# Mutating an antibody Fv against a Lachnospiraceae CRM domain-containing protein

The target was a CRM domain-containing protein from Lachnospiraceae: MKSYIADSKMRARIRSAAQSIDPVLSIGKNALTPEFTHSVEEYMEKHEIMKINVLKNCDEDLRELGNTIAERSNTELVQIIGRKIVLYKPAKEEKNRAF

The starting Fv, numbered sequentially along each chain, was: VH: QVQLVQSGAEVKKPGSSVKVSCKASGYTDDGLVANWVRQAPGQGLEYLGIINLALNRLNYNEKFKGRVTITADKSTSTAYMELSSLRSEDTAVYYCARPPPNEDEDGAQFAVWGQGTMVTVSS VL: DVVMTQSPLSLPVTLGQPASISCRSSQSLSKEYVTALLYWFQQRPGQSPRRLIYQVSERDSGVPDRFSGSGSGTDFTLKISRVEAEDVGVYYCMQARHSPPTFGQGTKLEIK

Here is the predicted structure of the unmutated complex.
Amino acid sequence: MKSYIADSKMRARIRSAAQSIDPVLSIGKNALTPEFTHSVEEYMEKHEIMKINVLKNCDEDLRELGNTIAERSNTELVQIIGRKIVLYKPAKEEKNRAF
Amino acid sequence: QVQLVQSGAEVKKPGSSVKVSCKASGYTDDGLVANWVRQAPGQGLEYLGIINLALNRLNYNEKFKGRVTITADKSTSTAYMELSSLRSEDTAVYYCARPPPNEDEDGAQFAVWGQGTMVTVSS
Amino acid sequence: DVVMTQSPLSLPVTLGQPASISCRSSQSLSKEYVTALLYWFQQRPGQSPRRLIYQVSERDSGVPDRFSGSGSGTDFTLKISRVEAEDVGVYYCMQARHSPPTFGQGTKLEIK
Repeated sequence: MKSYIADSKMRARIRSAAQSIDPVLSIGKNALTPEFTHSVEEYMEKHEIMKINVLKNCDEDLRELGNTIAERSNTELVQIIGRKIVLYKPAKEEKNRAF
Repeated sequence: QVQLVQSGAEVKKPGSSVKVSCKASGYTDDGLVANWVRQAPGQGLEYLGIINLALNRLNYNEKFKGRVTITADKSTSTAYMELSSLRSEDTAVYYCARPPPNEDEDGAQFAVWGQGTMVTVSS
Repeated sequence: DVVMTQSPLSLPVTLGQPASISCRSSQSLSKEYVTALLYWFQQRPGQSPRRLIYQVSERDSGVPDRFSGSGSGTDFTLKISRVEAEDVGVYYCMQARHSPPTFGQGTKLEIK
């Protein structure tokens, strides 16, 4: 299992950038489906960072949920803050990476 | 105390250019972000584009592509918007807007606005 | 571009009475799992816009709870449960789901 995030300084930069974006997806109760995972994968093909809003009707442990989403979508869990999950996946070509 | 402070009003002739600045006052961070929006007198709001240095993001409203240039200077915490080939219909108040600095929660766009810069284009 | 249509464009209201502003989009802002990026702004006379509501219904810090947002799909509403004198101004909805972000025409709220 390889981490995309090299060190704590890189993680801090990603967290800082995450403050500047809106959640693009929301997940509710029993909504961790193949369709949801596909939506994450599709978004992360064109973006390195994504924020997911976890609706109030979802009573799952947010860290477990975040780790599961990251594993299924081949992304890395950066942060959970409030009811938001922040994911990272580097751009395929290094010249296109912000982090 | 934390605010966006824009440059002063400008009067320009058709065909010239204007460059408006937007400085984050009282605090700076690595994630310099600025959205640019304008408002013609007595009219509604119109989006121009965004720069986000933390994400290497620079996007323009296609309507203005080719005339608008958005830049930023991280060392002075200042973003700039330059509009070229000015026309009378470019007369408007130009605003910058960004997410709140220092928020640990969702920082959603357009939270903090500059005071606006009136640009008047007249012959 | 997504067209955002507000109604009414002019809204005279008696102090203490409710007000309701409609905002309709030319394309759905809702999709299963997709966060609806719908904002409401207030612009008081002579001032910059101020964000009131983001994500359809989330109220900004410092915004009184008499303001509420709701809606889905193409239909969204800003409600003020009891209008106060300080509420005079122009209200704009804005979508950021589809590029570019676009604003409604504005609704001018005045006290009768």

All structures and outcomes here were computed, and none has been tested in an experiment.

## Step 1: VH D104→G and VL T35→P

Predicted binding with VH D104→G and VL T35→P was far weaker than for the parent, the starting Fv. VL T35, in CDR-L1, had hydrogen-bonded to target S26 and the backbone of P23 and L25, and paired backbone to backbone with V24. VH D104, in CDR-H3, had only grazed target I81.

The mutant could not be placed reliably on the target and was dropped. Proline lacks both a hydroxyl and a backbone NH, which makes it the likelier culprit, though neither mutation was tested alone.

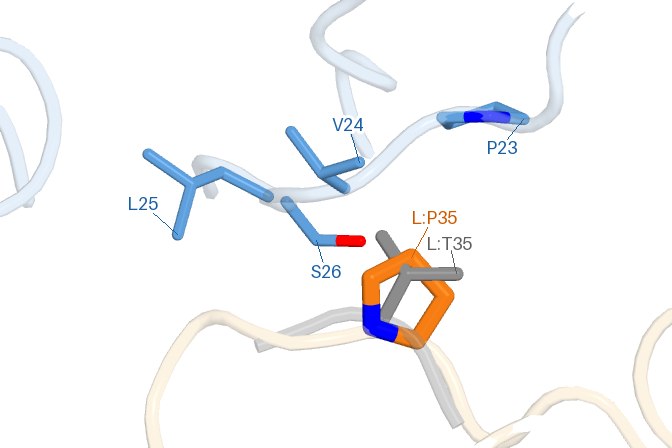
VL T35→P, with the old side chain in gray, the new one in orange, and target P23, V24, L25 and S26 in blue. These views use one predicted model apiece and draw its polar contacts as dashes; the text counts only contacts that most of the models share.

## Step 2: VH N56→Y

The computed outcome of VH N56→Y was no real change in binding. This CDR-H2 asparagine had made no lasting contact. Tyrosine reached target A98, and VH E103 gained a hydrogen bond to target Q19, but these additions apparently counted for little, and the parent stayed.

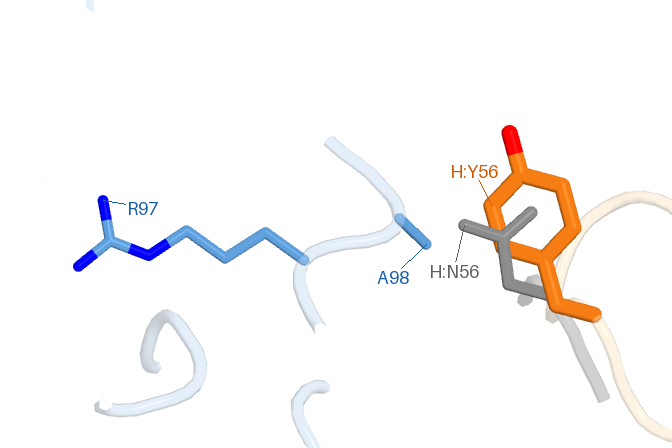
VH N56→Y beside target R97 and A98.

## Step 3: VH P99→L and VL Y33→K

Under VH P99→L and VL Y33→K, the interface was predicted to become much weaker. VL Y33, in CDR-L1, had rested against target E35 and F36, hydrogen-bonded to T33 and paired its backbone with that of S26. VH P99, in CDR-H3, had only brushed target Q19 and S20.

No dependable complex emerged, and the pair was discarded. A charged lysine may sit poorly against target F36, although losing the proline could also have reshaped CDR-H3.

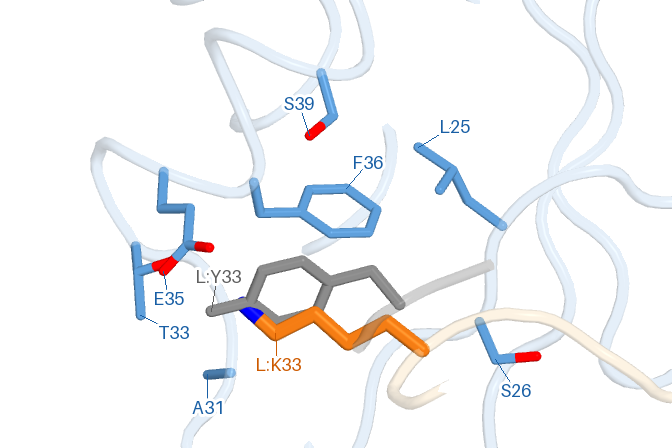
VL Y33→K with target S26, T33, E35 and F36.

## Step 4: VL Y33→D

The prediction classed VL Y33→D as strongly affinity-reducing. With the ring replaced by a short acid, no convincing bound structure remained, and the variant was rejected. Aspartate would offer target F36 little nonpolar surface and put a negative charge near target E35, either of which could explain the loss.

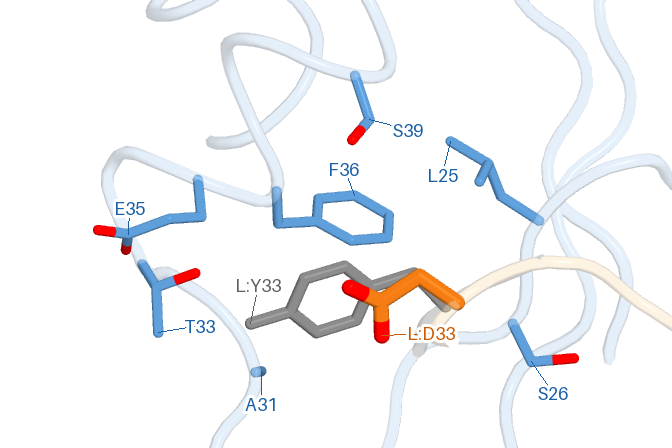
VL Y33→D near target S26, T33, E35 and F36.

## Step 5: VH A108→G and Q109→F

Against the parent, the variant with VH A108→G and Q109→F lost heavily on predicted affinity. In CDR-H3, Q109 had hydrogen-bonded to the backbone of target S20 and, through its own backbone, to target D22. VH A108 had scarcely reached D22.

The mutant had no trustworthy binding mode and was set aside. A rigid phenyl ring may not fit where glutamine did, but this step could not separate that from the flexibility added by glycine.

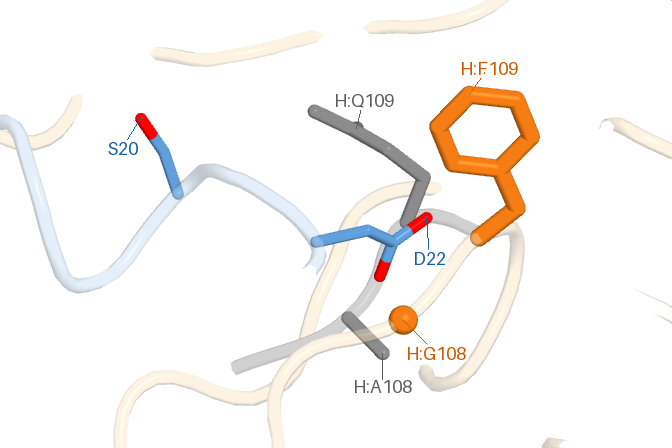
VH Q109→F and A108→G with target S20 and D22.

## Step 6: VL Y33→L and Y39→H

In the models, VL Y33→L with Y39→H appeared neutral for binding. Leucine kept the backbone pairing with target S26 and still leaned on F36, while giving up tyrosine's contacts with T33 and E35. Histidine, also in CDR-L1, lost the hydrogen bond that VL Y39 had made to target D22.

Elsewhere, VH D106 gained a salt bridge to target K84, and VL T35 lost its bond to the backbone of target P23. The parent was retained, but the result suggested that a nonpolar side chain could stand in for the ring at VL 33.

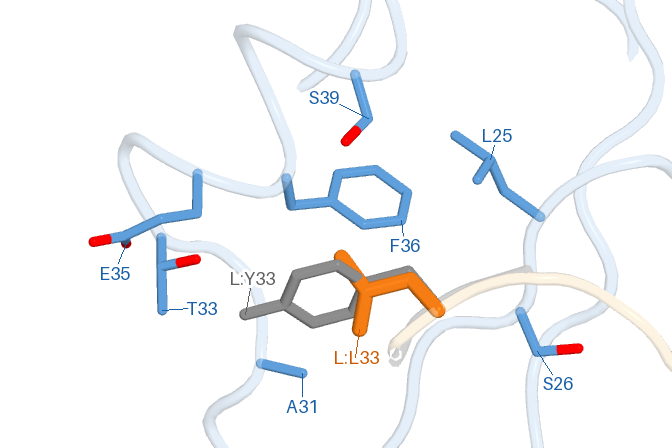
VL Y33→L alongside target S26, T33, E35 and F36.

## Step 7: VL L37→V

Modelled binding strength for VL L37→V seemed level with the parent's. The shorter CDR-L1 side chain still lay against target D22. The salt bridge from VH D106 to target K84 appeared, perhaps offsetting the hydrogen bonds lost from VH Q109 to target D22 and from VL T35 to target P23. Leucine stayed.

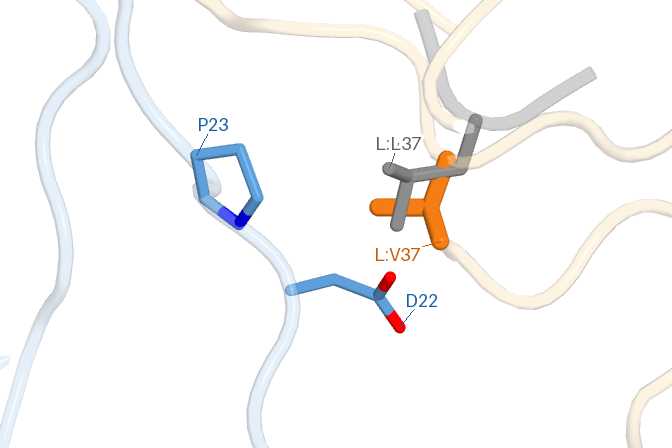
VL L37→V next to target D22 and P23.

## Step 8: VH G107→V

VH G107→V brought no real change in predicted binding. Glycine, in CDR-H3, had made only glancing contact with target K51. Valine settled against target Q19, and VH D106 again paired with target K84. There seemed to be room for a side chain here but little reward, and it was not carried forward.

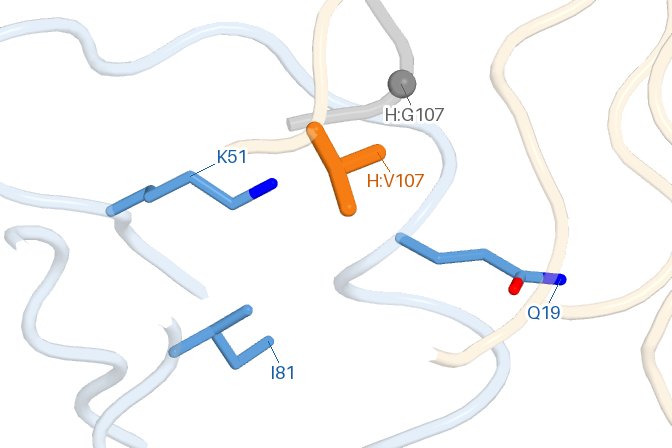
VH G107→V with target Q19, K51 and I81.

## Step 9: VH Q109→R

With VH Q109→R, the interface was expected to weaken. Glutamine's neutral amide had bonded to the backbone of target S20, whereas the arginine variant gave no reliable complex. A positive charge near target D22 might look attractive, but the larger side chain may have been hard to accommodate. The parent stood.

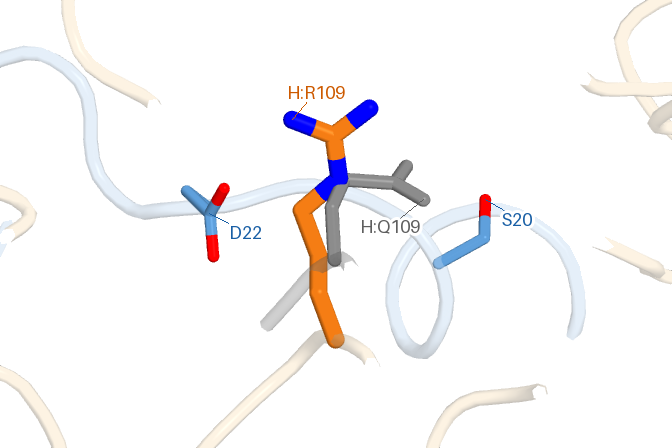
VH Q109→R beside target S20 and D22.

## Step 10: VH N52→T

VH N52→T came out as affinity-neutral in the prediction. The CDR-H2 asparagine had hydrogen-bonded to target S20, which threonine hardly reached, and VL T35 lost its bond to target P23. Neither bond therefore seemed essential. The mutation was not kept.

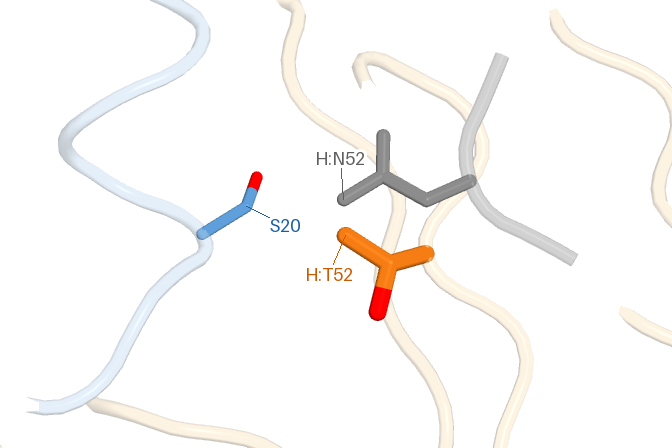
VH N52→T facing target S20.

## Step 11: VL Y33→I

The VL Y33→I variant tied with the parent on computed affinity. Isoleucine nestled against target L25 and F36 and preserved the backbone pairing with S26, though not the hydrogen bond to T33. VH P99 gained contact with target Q19, while VL T35 lost its bond to target P23.

As with leucine, nonpolar packing seemed to be enough at this position. Tyrosine remained in the parent.

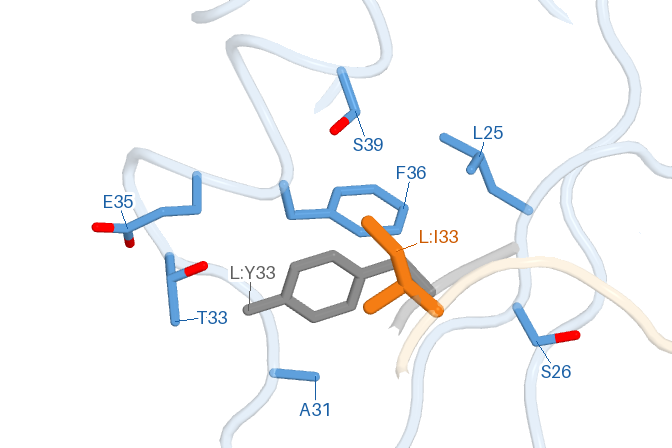
VL Y33→I among target L25, S26, T33 and F36.

## Step 12: VH V33→N and A54→F

VH V33→N with A54→F appeared to compromise modelled binding. V33 in CDR-H1 and A54 in CDR-H2 had sat against a target helix, at S20 and A17 respectively. The mutant found no well-defined position on the target and was dropped. Asparagine may have been too polar or phenylalanine too bulky, and the pair could not show which.

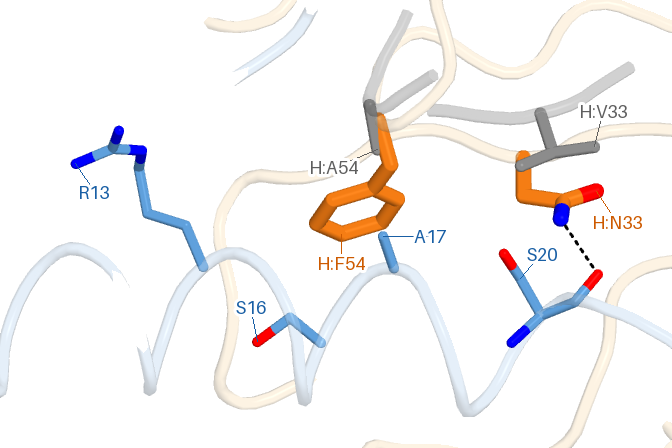
VH A54→F and V33→N with target R13, S16, A17 and S20.

## Step 13: VH N52→S

Predicted binding for VH N52→S was about as strong as for the parent. Serine kept the hydrogen bond to target S20. VH P99 picked up target Q19 and VH D106 bridged to target K84, while VL T35 lost its bond to target P23. Since serine and threonine fared alike, the S20 bond probably mattered little. Asparagine stayed.

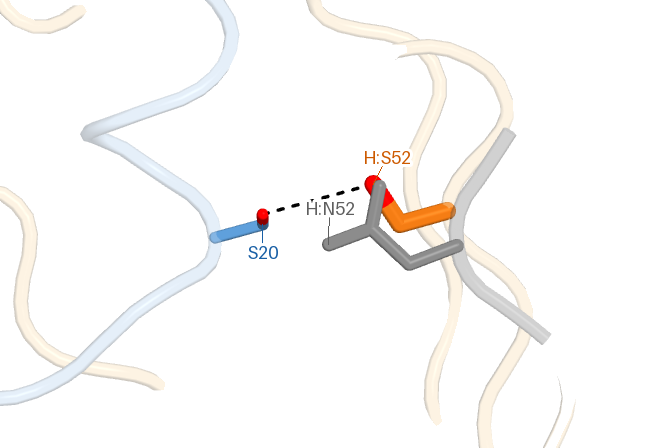
VH N52→S next to target S20.

## Step 14: VL Q55→M

The outcome of VL Q55→M was a gain in predicted binding. Glutamine, in CDR-L2, had only skimmed target P23 and N53, whereas methionine fitted against both and reached K84. Its flexible, nonpolar side chain plausibly suited the proline ring and the hydrocarbon stretch of the lysine. This variant became the parent.

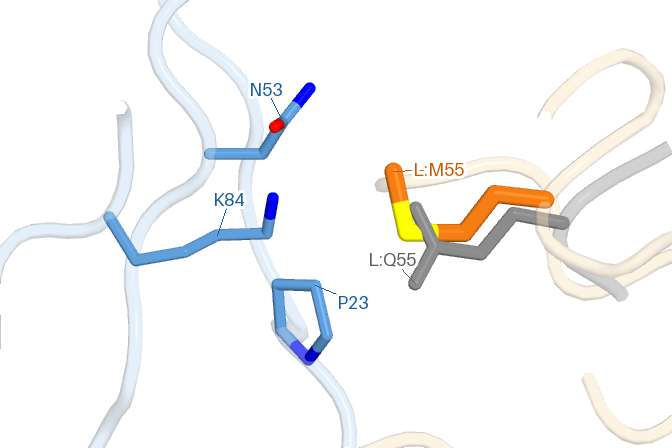
VL Q55→M with target P23, N53 and K84.

## Step 15: VH A108→G

Under VH A108→G, the modelled interface became neither stronger nor weaker than the new parent's. Both residues only grazed target D22, and VL T35 lost its bond to target P23. Alanine was retained. This tolerance of glycine pointed to VH Q109→F as the trouble in step 5, although the parent had since changed.

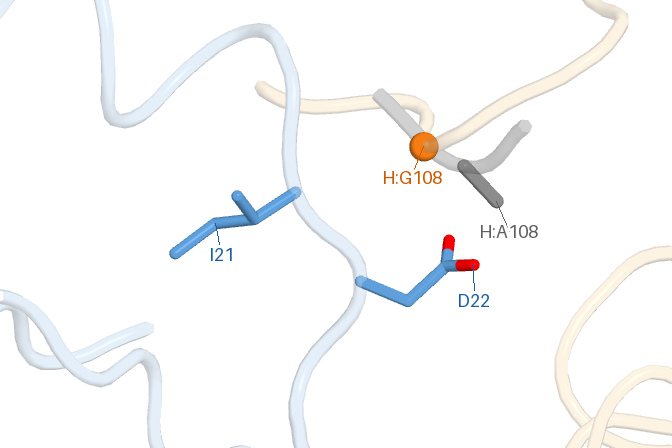
VH A108→G near target I21 and D22.

## Step 16: VH D29→Y and VL M55→H

Together, VH D29→Y and VL M55→H were predicted to be affinity-neutral. In CDR-H1, tyrosine traded aspartate's hydrogen bond to target S16 for packing against S16 and Q19. Histidine kept contact with target P23, let go of N53 and K84, and hydrogen-bonded to D22.

The backbone of VH G31 gained a bond to target S16, but VH Q109 lost its backbone bond to target D22, and VL T35 loosened on target P23 and V24. Gains and losses may have cancelled, and neither mutation was kept.

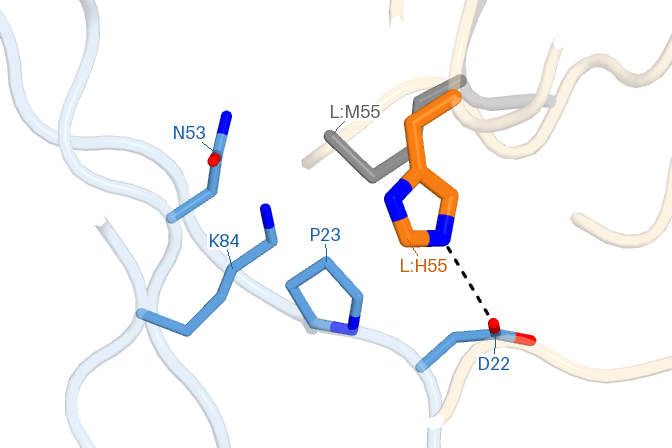
VL M55→H with target D22, P23, N53 and K84.

## Step 17: VH G31→N and A54→I

Against the parent, the variant with VH G31→N and A54→I won on predicted affinity. Where the CDR-H1 glycine had made no stable contact, asparagine hydrogen-bonded to the side chain and backbone of target S16. Isoleucine kept alanine's contact with target A17 and extended to F99, a natural partner for a nonpolar side chain.

VH A108 also closed onto target S20 and I21, and VH E103 onto target I81. VL L37 lost its contact with target D22, and VL T35 its bond to target P23. Either mutation or both could have driven the gain, and both entered the parent.

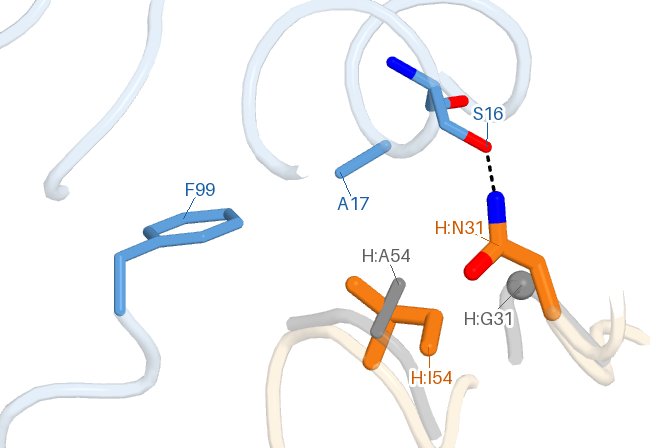
VH A54→I and G31→N with target S16, A17 and F99.

## Step 18: VH Q109→I

VH Q109→I appeared to boost computed binding. In this parent, glutamine had bonded to the backbone of target S20 and rested on D22. Isoleucine gave up the S20 bond, stayed against D22 and bonded to it through its own backbone.

Contacts shifted across CDR-H3. The backbone of VH P101 bonded to target Q19, VH N102 met target S16, and VH E105 met target I81, while VH E103 released target Q19, Q79 and I81. More compact than phenylalanine or arginine, β-branched isoleucine may have favored a better-fitting loop shape. It was kept.

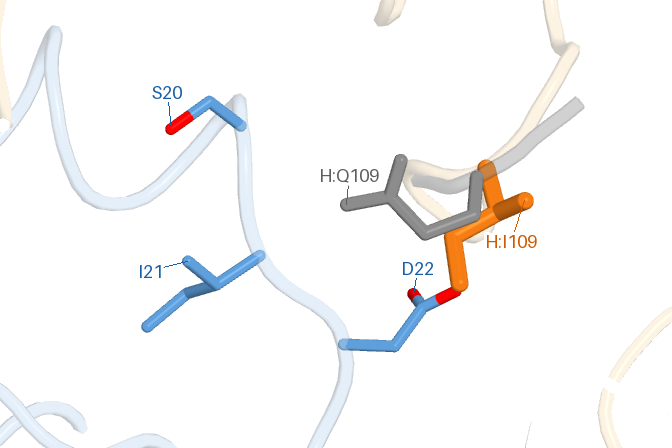
VH Q109→I beside target S20, I21 and D22.

## The resulting Fv

The best design carried VL Q55→M and VH G31→N, A54→I and Q109→I. It was predicted to bind far better than the starting Fv, with a confidently modelled interface.

Its sequence was: VH: QVQLVQSGAEVKKPGSSVKVSCKASGYTDDNLVANWVRQAPGQGLEYLGIINLILNRLNYNEKFKGRVTITADKSTSTAYMELSSLRSEDTAVYYCARPPPNEDEDGAIFAVWGQGTMVTVSS VL: DVVMTQSPLSLPVTLGQPASISCRSSQSLSKEYVTALLYWFQQRPGQSPRRLIYMVSERDSGVPDRFSGSGSGTDFTLKISRVEAEDVGVYYCMQARHSPPTFGQGTKLEIK

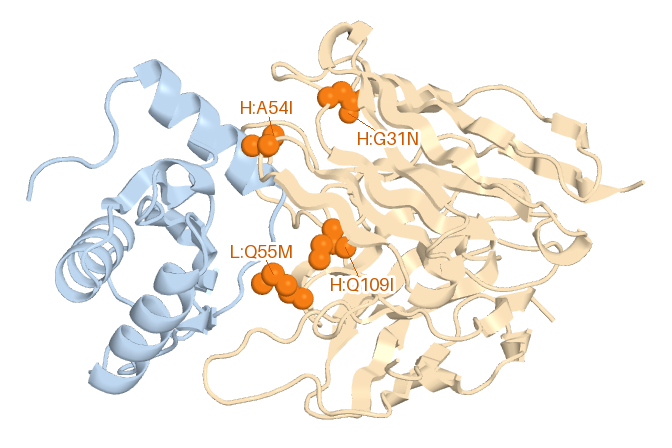
The final complex, with the target in pale blue, the binder in pale orange and side chains that differ from the start as orange spheres.

## What this target wants from a binder

The predictions favored a CDR-L1 that ran along target P23 to S26, with backbone pairing from VL 33 and 35 and further hydrogen bonds from the threonine at VL 35. At VL 33 they favored a sizeable hydrophobic side chain against target F36, with tyrosine and isoleucine performing alike and leucine tolerated in a pair. At VL 55, methionine against target P23, N53 and K84 was preferred to glutamine.

In VH, the models favored close coverage of target S16 to D22. That meant isoleucine at VH 109 against target D22, and the combination of isoleucine at VH 54, against target A17 and F99, with asparagine at VH 31. The asparagine's own role remained uncertain, since VH D29 supplied the hydrogen bond to target S16 in the final complex. VH 52, 56, 107 and 108 and VL 37 accepted the substitutions tried without predicted benefit.

The predictions disfavored aspartate at VL 33 and arginine at VH 109. Paired mutations also cast suspicion on lysine at VL 33, proline at VL 35, phenylalanine at VH 109, and VH V33→N combined with A54→F. An extra contact was not in itself a sign of stronger predicted binding: the salt bridge from VH D106 to target K84 appeared repeatedly in variants that only matched their parent.